# Mutating a nanobody against SdhE

The target is the FAD assembly factor SdhE from Ruminobacter.

Target sequence: MKTESQWDSLKWKSRRGMKELDLMLEPYVNDYLPQASDQEFDEYNTFLDCTDLELVRYLLRRQTPVDPLVVKVVNSIIAYHEKILKENIG

Starting nanobody, numbered sequentially along the chain: QVQLVETGGGLVQAGGSLRLSCAASGRTLSEYFIAWFRQAPGTEREFVALIFWSGGTIYADSVKGRFVISRDNDKNMAYLQMNSLKSEDTAIYYCGAFDLLSLLIRGSPNNADYWGQGTQVTVSS

Co-folded model of the target and the binder:
């Protein structure tokens, strides 16, 4: 179970100051990740070590990450958005 | 930039089937969500179907159970299989492409970043 300080740090790290990234990351961090495991928290935290340019390329599927952990997190974020879009559109 | 070209339209009797194809060039179709839209005379263009990167799909209520969207990334193609066609399916059908970011910004699938020129489907009674 993660502490409030750990959550505050993760939310701060998630806010990249780039509108495109914030649109893709903030809903995941605020709405999905609180219900996820501590392992998923740690994996997402590691994923955030990528540069902003890498994150955009990965999340828009313009480049596949080499690290399987990063692939896992990218797929989780994309799956979350597709689920929400399907619920809202469909 | 991706270029999209629709084919497979034509005249078909009610109850029949057609398969529309959307060929992409300039970019690989795997970078995009793909949607089909249609527009009948005197109406606004309407959403028909969407396929996500994962292969998950969404259909307009009017076509659920009759139409199937699919993609073949190796061939750089997307398809719309239309079964049990009705006269109200008569329209120009358009293929559209967009990514996750475009969809999040717009909040709806009612427009695309790239469009084909359309293919006519006419369903006779």
């Amino acid at each position: 179970m993660k502490t409030e300080s750990q959550w505050d740090s993760l939310k701060w790290k998630s806010r990249r100051g780039m509108k495109e990234l914030d649109l893709m990351l903030e809903p995941y961090v605020n709405d999905y990740l609180p219900q996820a495991s501590d392992q998923e928290f740690d994996e997402y935290n590691t994923f955030l070590d990528c540069t902003d340019l890498e994150l955009v390329r990965y999340l828009l599927r313009r480049q596949t990450p080499v690290d399987p952990l990063v692939v896992k997190v990218v797929n989780s974020i994309i799956a979350y958005h597709e689920k929400i879009l399907k619920e809202n559109i469909g | 930039q991706v270029q999209l070209v629709e084919t497979g339209g034509g005249l078909v009797q009610a109850g029949g089937s057609l398969r529309l194809s959307c060929a992409a060039s300039g970019r690989t179709l795997s970078e995009y969500f793909i949607a089909w839209f249609r527009q009948a005379p005197g109406t606004e263009r309407e959403f028909v179907a969407l396929i996500f990167w994962s292969g998950g799909t969404i259909y307009a209520d009017s076509v659920k159970g009759r139409f199937v969207i699919s993609r073949d990334n190796d061939k750089n193609m997307a398809y719309l299989q239309m079964n049990s066609l009705k006269s109200e399916d008569t329209a120009i059908y358009y293929c559209g492409a967009f990514d996750l970011l475009s969809l999040l910004i717009r909040g709806s699938p009612n427009n695309a970043d790239y469009w084909g020129q359309g293919t006519q489907v006419t369903v006779s009674s």

All structures and binding outcomes here are computed predictions, and none has been measured in an experiment.

## Round 1

Problem. The binder's D99, in CDR3, forms a salt bridge with target R62, and its P109 rests against target I89. Evaluate D99→E with P109→G: is predicted binding better, worse or equivalent?

Solution. Far worse, so the starting design remains the baseline. E99 keeps the salt bridge, but binder positions 109 and 103 both lose I89. Flexible glycine may loosen the loop, though either mutation could be responsible.

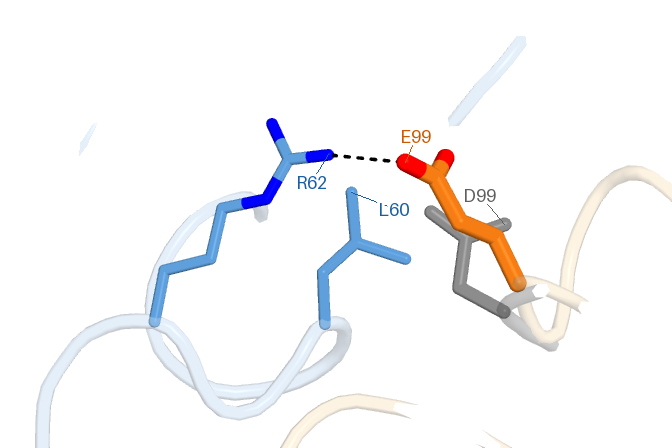
D99→E near target L60 and R62, with the old side chain gray, the new one orange and target residues blue. Throughout, dashed lines are the polar contacts of just the one model drawn; the discussion ignores those that don't recur across predictions.

## Round 2

Problem. Binder W53, in CDR2, contacts target L60, R61 and I78, and its backbone hydrogen-bonds to E82. Is W53→Q a predicted improvement or regression?

Solution. Neither; it performs on par and is not kept. Q53 loses the ring's contacts but retains the backbone bond, while binder E31 gains a salt bridge to R62. The large ring appears dispensable.

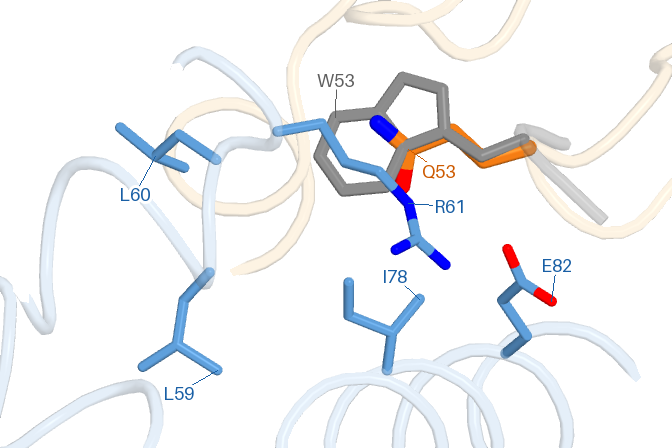
W53→Q near target L60, R61, I78 and E82.

## Round 3

Problem. Binder F52, in CDR2, lies against E82, L85 and K86 on a target helix. Is F52→Y bad news for predicted binding?

Solution. Yes, very bad news, and it is discarded. Y52 hydrogen-bonds to the K86 backbone but loses L85. Accommodating the hydroxyl probably shifts the ring off a valuable hydrophobic contact.

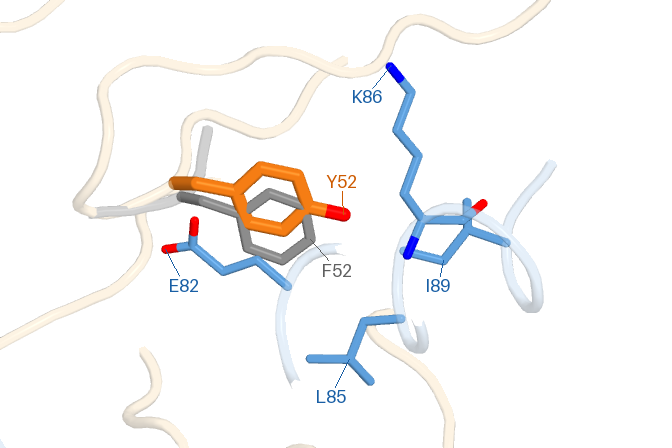
F52→Y near target E82, L85, K86 and I89.

## Round 4

Problem. Binder D99 pairs with target R62. Label D99→E alone as a predicted gain, loss or neutral change.

Solution. A large loss, so D99 stays. E99 only grazes R62, and the neighboring binder residue L100 loses target M24 and H81. The charge is unchanged, so the extra methylene probably disturbs the fit of CDR3.

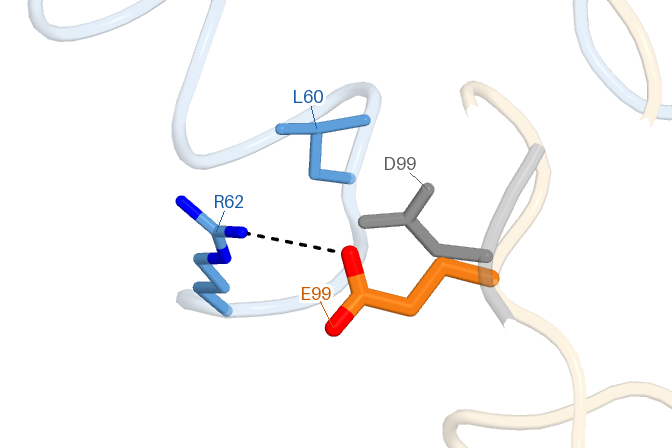
D99→E near target L60 and R62.

## Round 5

Problem. Binder F52 covers target E82, L85 and K86. Report the expected binding outcome of F52→K relative to the baseline.

Solution. Likely much impaired, so it is dropped. K52 touches only E82. Although lysine complements that residue's charge, it seems a poor substitute for a flat, nonpolar ring over L85.

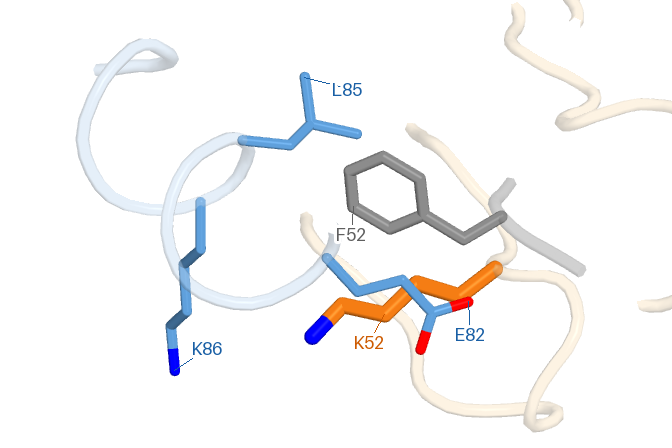
F52→K near target E82, L85 and K86.

## Round 6

Problem. Binder P109 sits against target I89. Does the P109→D variant hold the target more tightly in the prediction?

Solution. Seemingly not; its grip loosens greatly, and proline stays. D109 makes no lasting contact, and binder L103 also loses I89, although binder F47 gains it. Aspartate probably offers neither proline's nonpolar surface nor its backbone restraint.

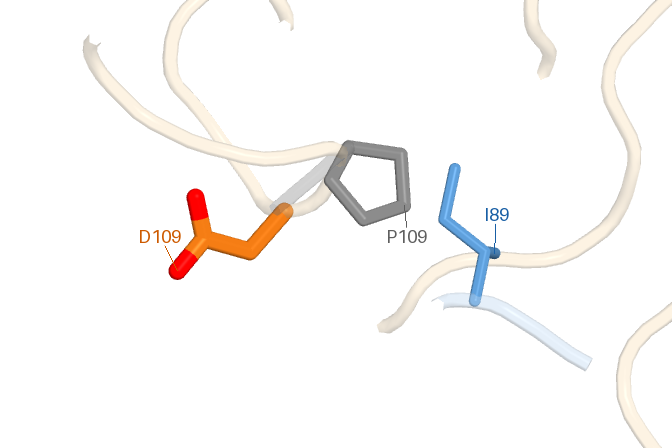
P109→D near target I89.

## Round 7

Problem. Binder G56, in CDR2, has no consistent partner, and I105, in CDR3, only brushes target L23. Evaluate G56→S with I105→R: is predicted binding better, worse or equivalent?

Solution. Better, and this becomes the baseline. S56 hydrogen-bonds to target K86, and R105 forms a salt bridge with target E20. Both put underused positions to work on charged residues, but their contributions cannot be separated here.

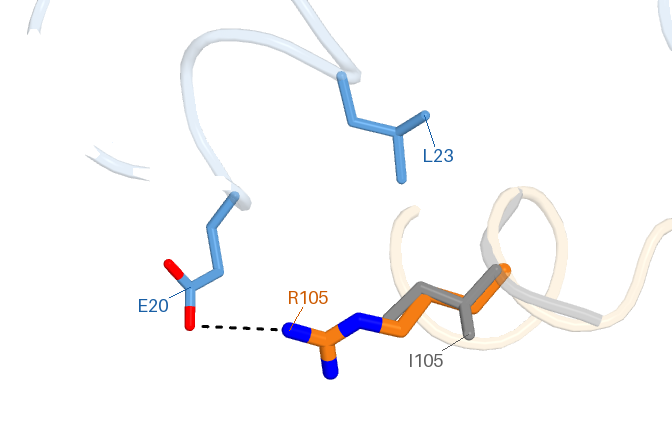
I105→R near target E20 and L23.

## Round 8

Problem. Binder W53 contacts target L60, R61 and I78 and bonds to E82, while L101, in CDR3, touches E20 and L23. Is W53→F with L101→Y a predicted improvement or regression?

Solution. An improvement, and both are carried forward. F53 lies against R61 and E82, keeping the backbone bond, and Y101 retains leucine's partners. Binder S30 gains a backbone hydrogen bond to R61, while R105 loses its salt bridge. The new rings may fit better, but neither can claim the credit alone.

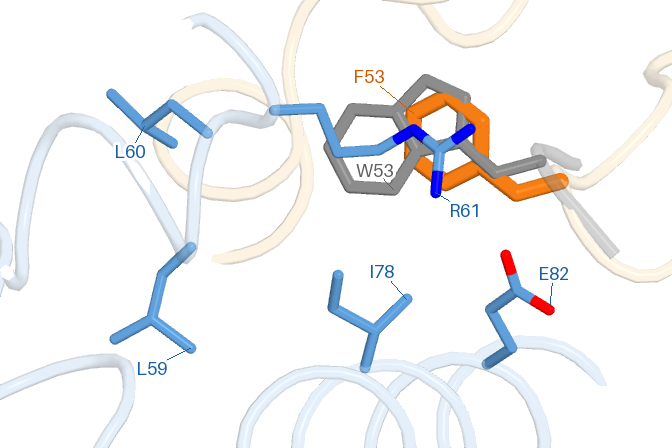
W53→F near target L60, R61, I78 and E82.

## Round 9

Problem. Binder F98, in CDR3, makes no sustained contact with the target. Is F98→I bad news for predicted binding?

Solution. No, it is good news, and I98 joins the baseline. It has no target partner either, but binder L103 regains I89. The effect is presumably indirect, perhaps through the way the loop settles.

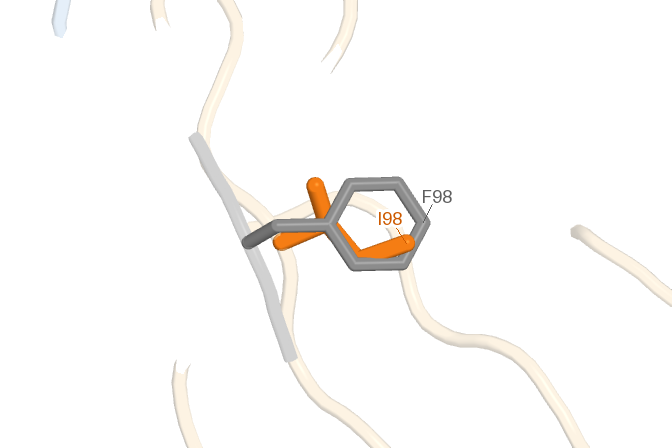
F98→I, with no target residue close enough to be drawn.

## Round 10

Problem. Binder R105 now just skims target L23, and P109 touches I89. Label R105→F with P109→Y as a predicted gain, loss or neutral change.

Solution. A loss, so neither is kept. F105 settles against L23 and Y109 still reaches I89, but a backbone hydrogen bond from binder T57 to target K86 disappears. Added bulk or the loss of proline's rigidity may shift the binder.

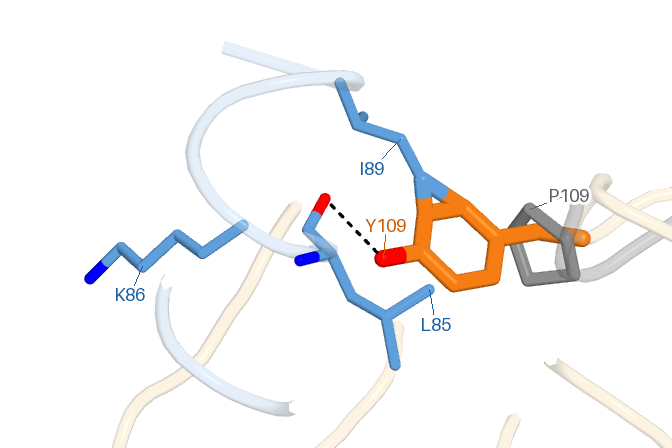
P109→Y near target L85, K86 and I89.

## Round 11

Problem. Binder S56 hydrogen-bonds to target K86, and L104, in CDR3, nestles among L23, M24, H81 and L85. Report the expected binding outcome of S56→G with L104→M.

Solution. Likely comparable to the baseline, which stands. M104 keeps leucine's partners, as suits a similarly sized hydrophobic residue. Binder positions 56 and 57 lose their bonds to K86, so either these matter little or methionine compensates.

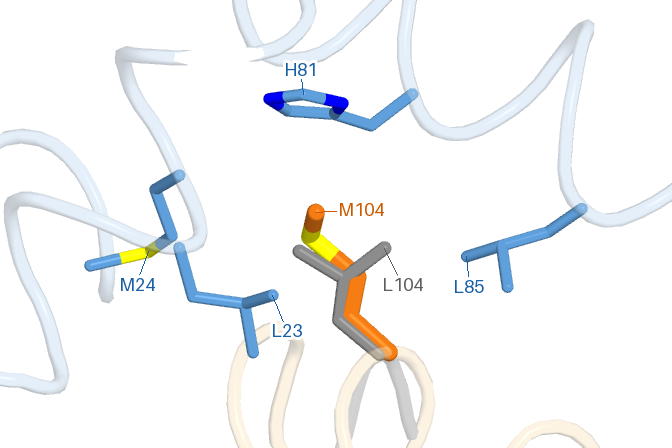
L104→M near target L23, M24, H81 and L85.

## Round 12

Problem. Binder R105 has only a glancing contact with target L23. Does the R105→Y variant hold the target more tightly in the prediction?

Solution. Seemingly not; its grip stays similar, and arginine remains. Y105 is just as peripheral, suggesting that this baseline does not need a positive charge there.

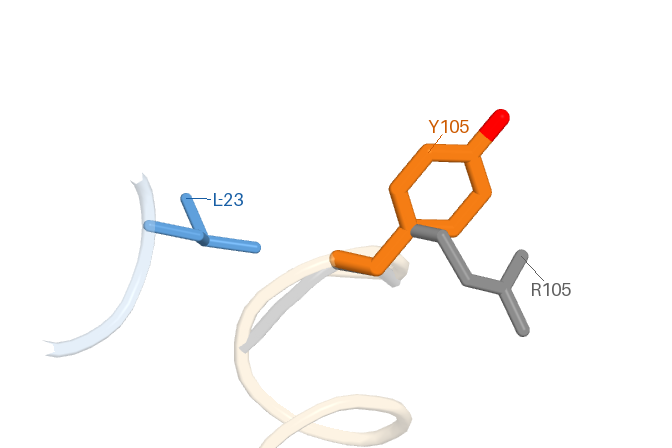
R105→Y near target L23.

## Round 13

Problem. Binder F52 lies on target E82, L85 and K86, and P109 on I89. Evaluate F52→H with P109→I: is predicted binding better, worse or equivalent?

Solution. Far worse, and both are rejected. The prediction finds no reliable binding arrangement, so contacts cannot explain the result. Histidine's polarity and the loss of proline's restraint are both plausible causes.

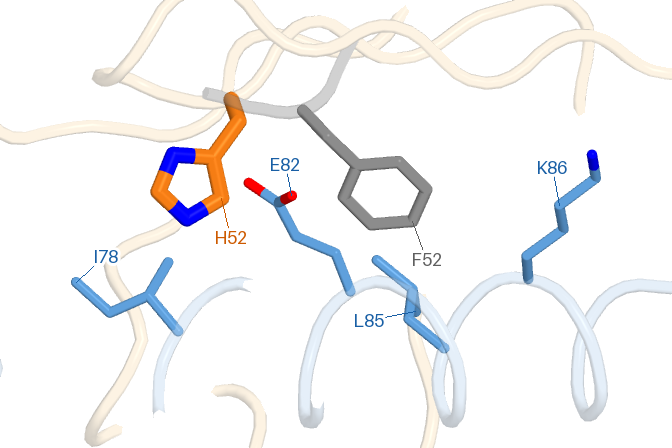
F52→H near target I78, E82, L85 and K86.

## Round 14

Problem. Binder R27, in CDR1, sits close to the target's R62, which is also positive. Is R27→S a predicted improvement or regression?

Solution. Neither; it performs on par, and R27 stays. S27 makes no regular contact, and binder L103 loses I89. Any repulsion is probably mild, perhaps because exposed arginines can turn apart.

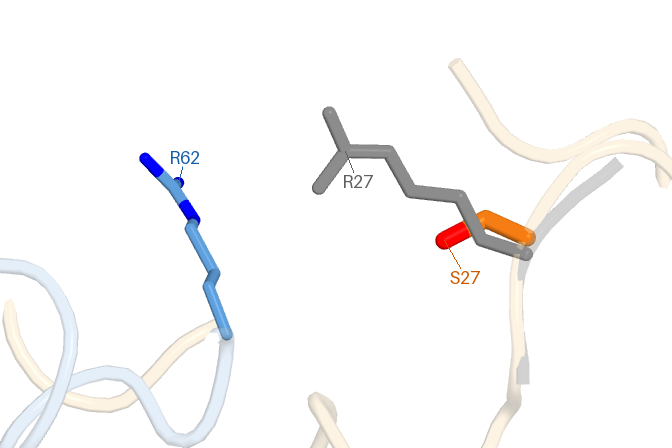
R27→S near target R62.

## Round 15

Problem. Binder F33, in CDR1, touches target E82, which F52 also contacts along with L85 and K86. Is F33→R with F52→E bad news for predicted binding?

Solution. Yes, very bad news, and the baseline stands. No dependable complex emerges. The new charges could in principle pair with E82 and K86, but stripping away both rings probably costs too much nonpolar contact.

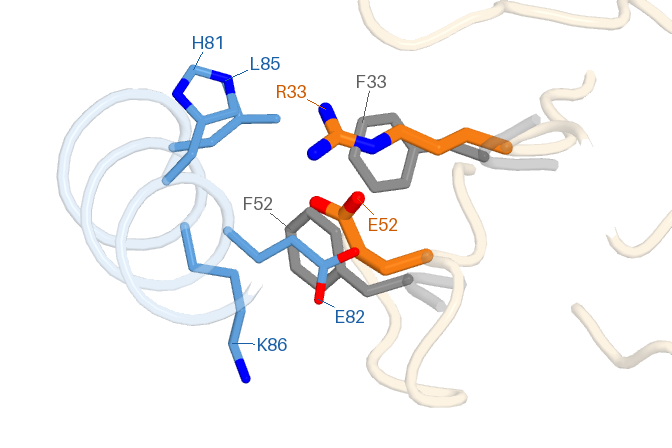
F52→E and F33→R near target H81, E82, L85 and K86.

## Round 16

Problem. Binder F53 contacts target R61, I78 and E82, with a backbone bond to E82, while L104 sits among L23, M24, H81 and L85. Label F53→P with L104→D as a predicted gain, loss or neutral change.

Solution. A large loss, and both are dropped. The binder's placement becomes uncertain. Proline has no backbone NH to donate, and aspartate would bring charge into a largely hydrophobic patch, so either could be the cause.

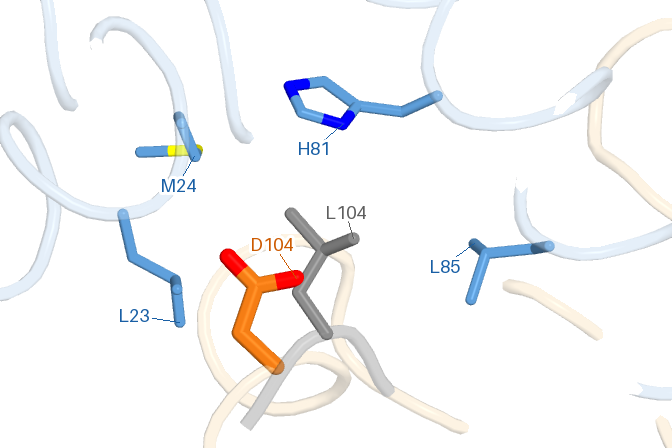
L104→D near target L23, M24, H81 and L85, with the variant laid onto the earlier design's pose.

## Round 17

Problem. Binder F52 contacts target E82, L85 and K86, and L103, in CDR3, touches L85 and I89. Report the expected binding outcome of F52→K with L103→F.

Solution. Likely much impaired, so neither is adopted. K52 hydrogen-bonds to the E82 backbone but leaves L85 and K86, and F103 keeps only L85. Binder S56 and T57 lose K86, and L104 loses L85. Lysine alone is damaging in round 5, so the effect of F103 remains unclear.

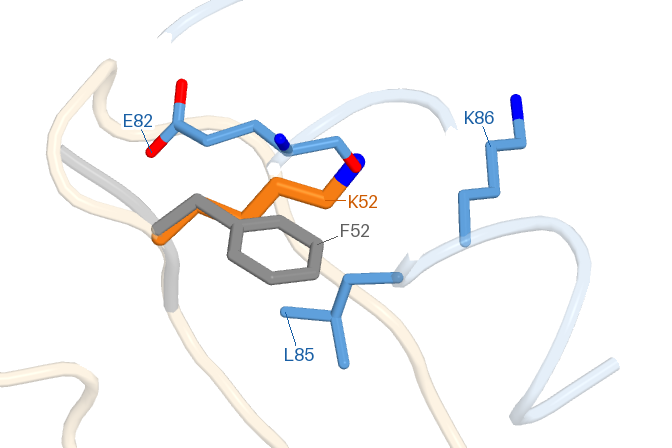
F52→K near target E82, L85 and K86.

## What the predictions favor

The best design comes from round 9 and carries W53→F, G56→S, F98→I, L101→Y and I105→R. Its predicted binding is far better than that of the starting nanobody, and its interface is modelled with confidence.

Final sequence: QVQLVETGGGLVQAGGSLRLSCAASGRTLSEYFIAWFRQAPGTEREFVALIFFSGSTIYADSVKGRFVISRDNDKNMAYLQMNSLKSEDTAIYYCGAIDLYSLLRRGSPNNADYWGQGTQVTVSS

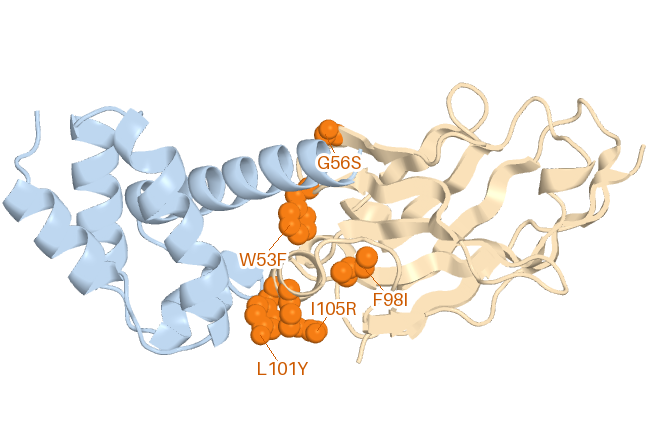
The final complex, with the target pale blue, the binder pale orange and side chains that differ from the start as orange spheres.

The predictions favor nonpolar cover for the target's helical residues L23, M24, H81, L85 and I89, supplied by binder F52, I58, L100, L103, L104 and P109. Phenylalanine at 52 and proline at 109 look especially worth keeping, since every variant replacing either fares worse. Position 104 appears to accept leucine or methionine.

Around that core, the favored design places a short acidic residue, D99, against target R62 and hydrogen-bonds to target E82 through binder positions 53 and 54. Positions 27, 53 and 105 allow some variety. Serine at 56 and aromatic rings at 53 and 101 belong to successful pairs of mutations, while isoleucine at 98 helps on its own without a lasting target contact.

The changes to avoid are lengthening D99 to glutamate, putting polar or charged groups at 52, and trading the nonpolar contacts with target L85 and I89 for charge.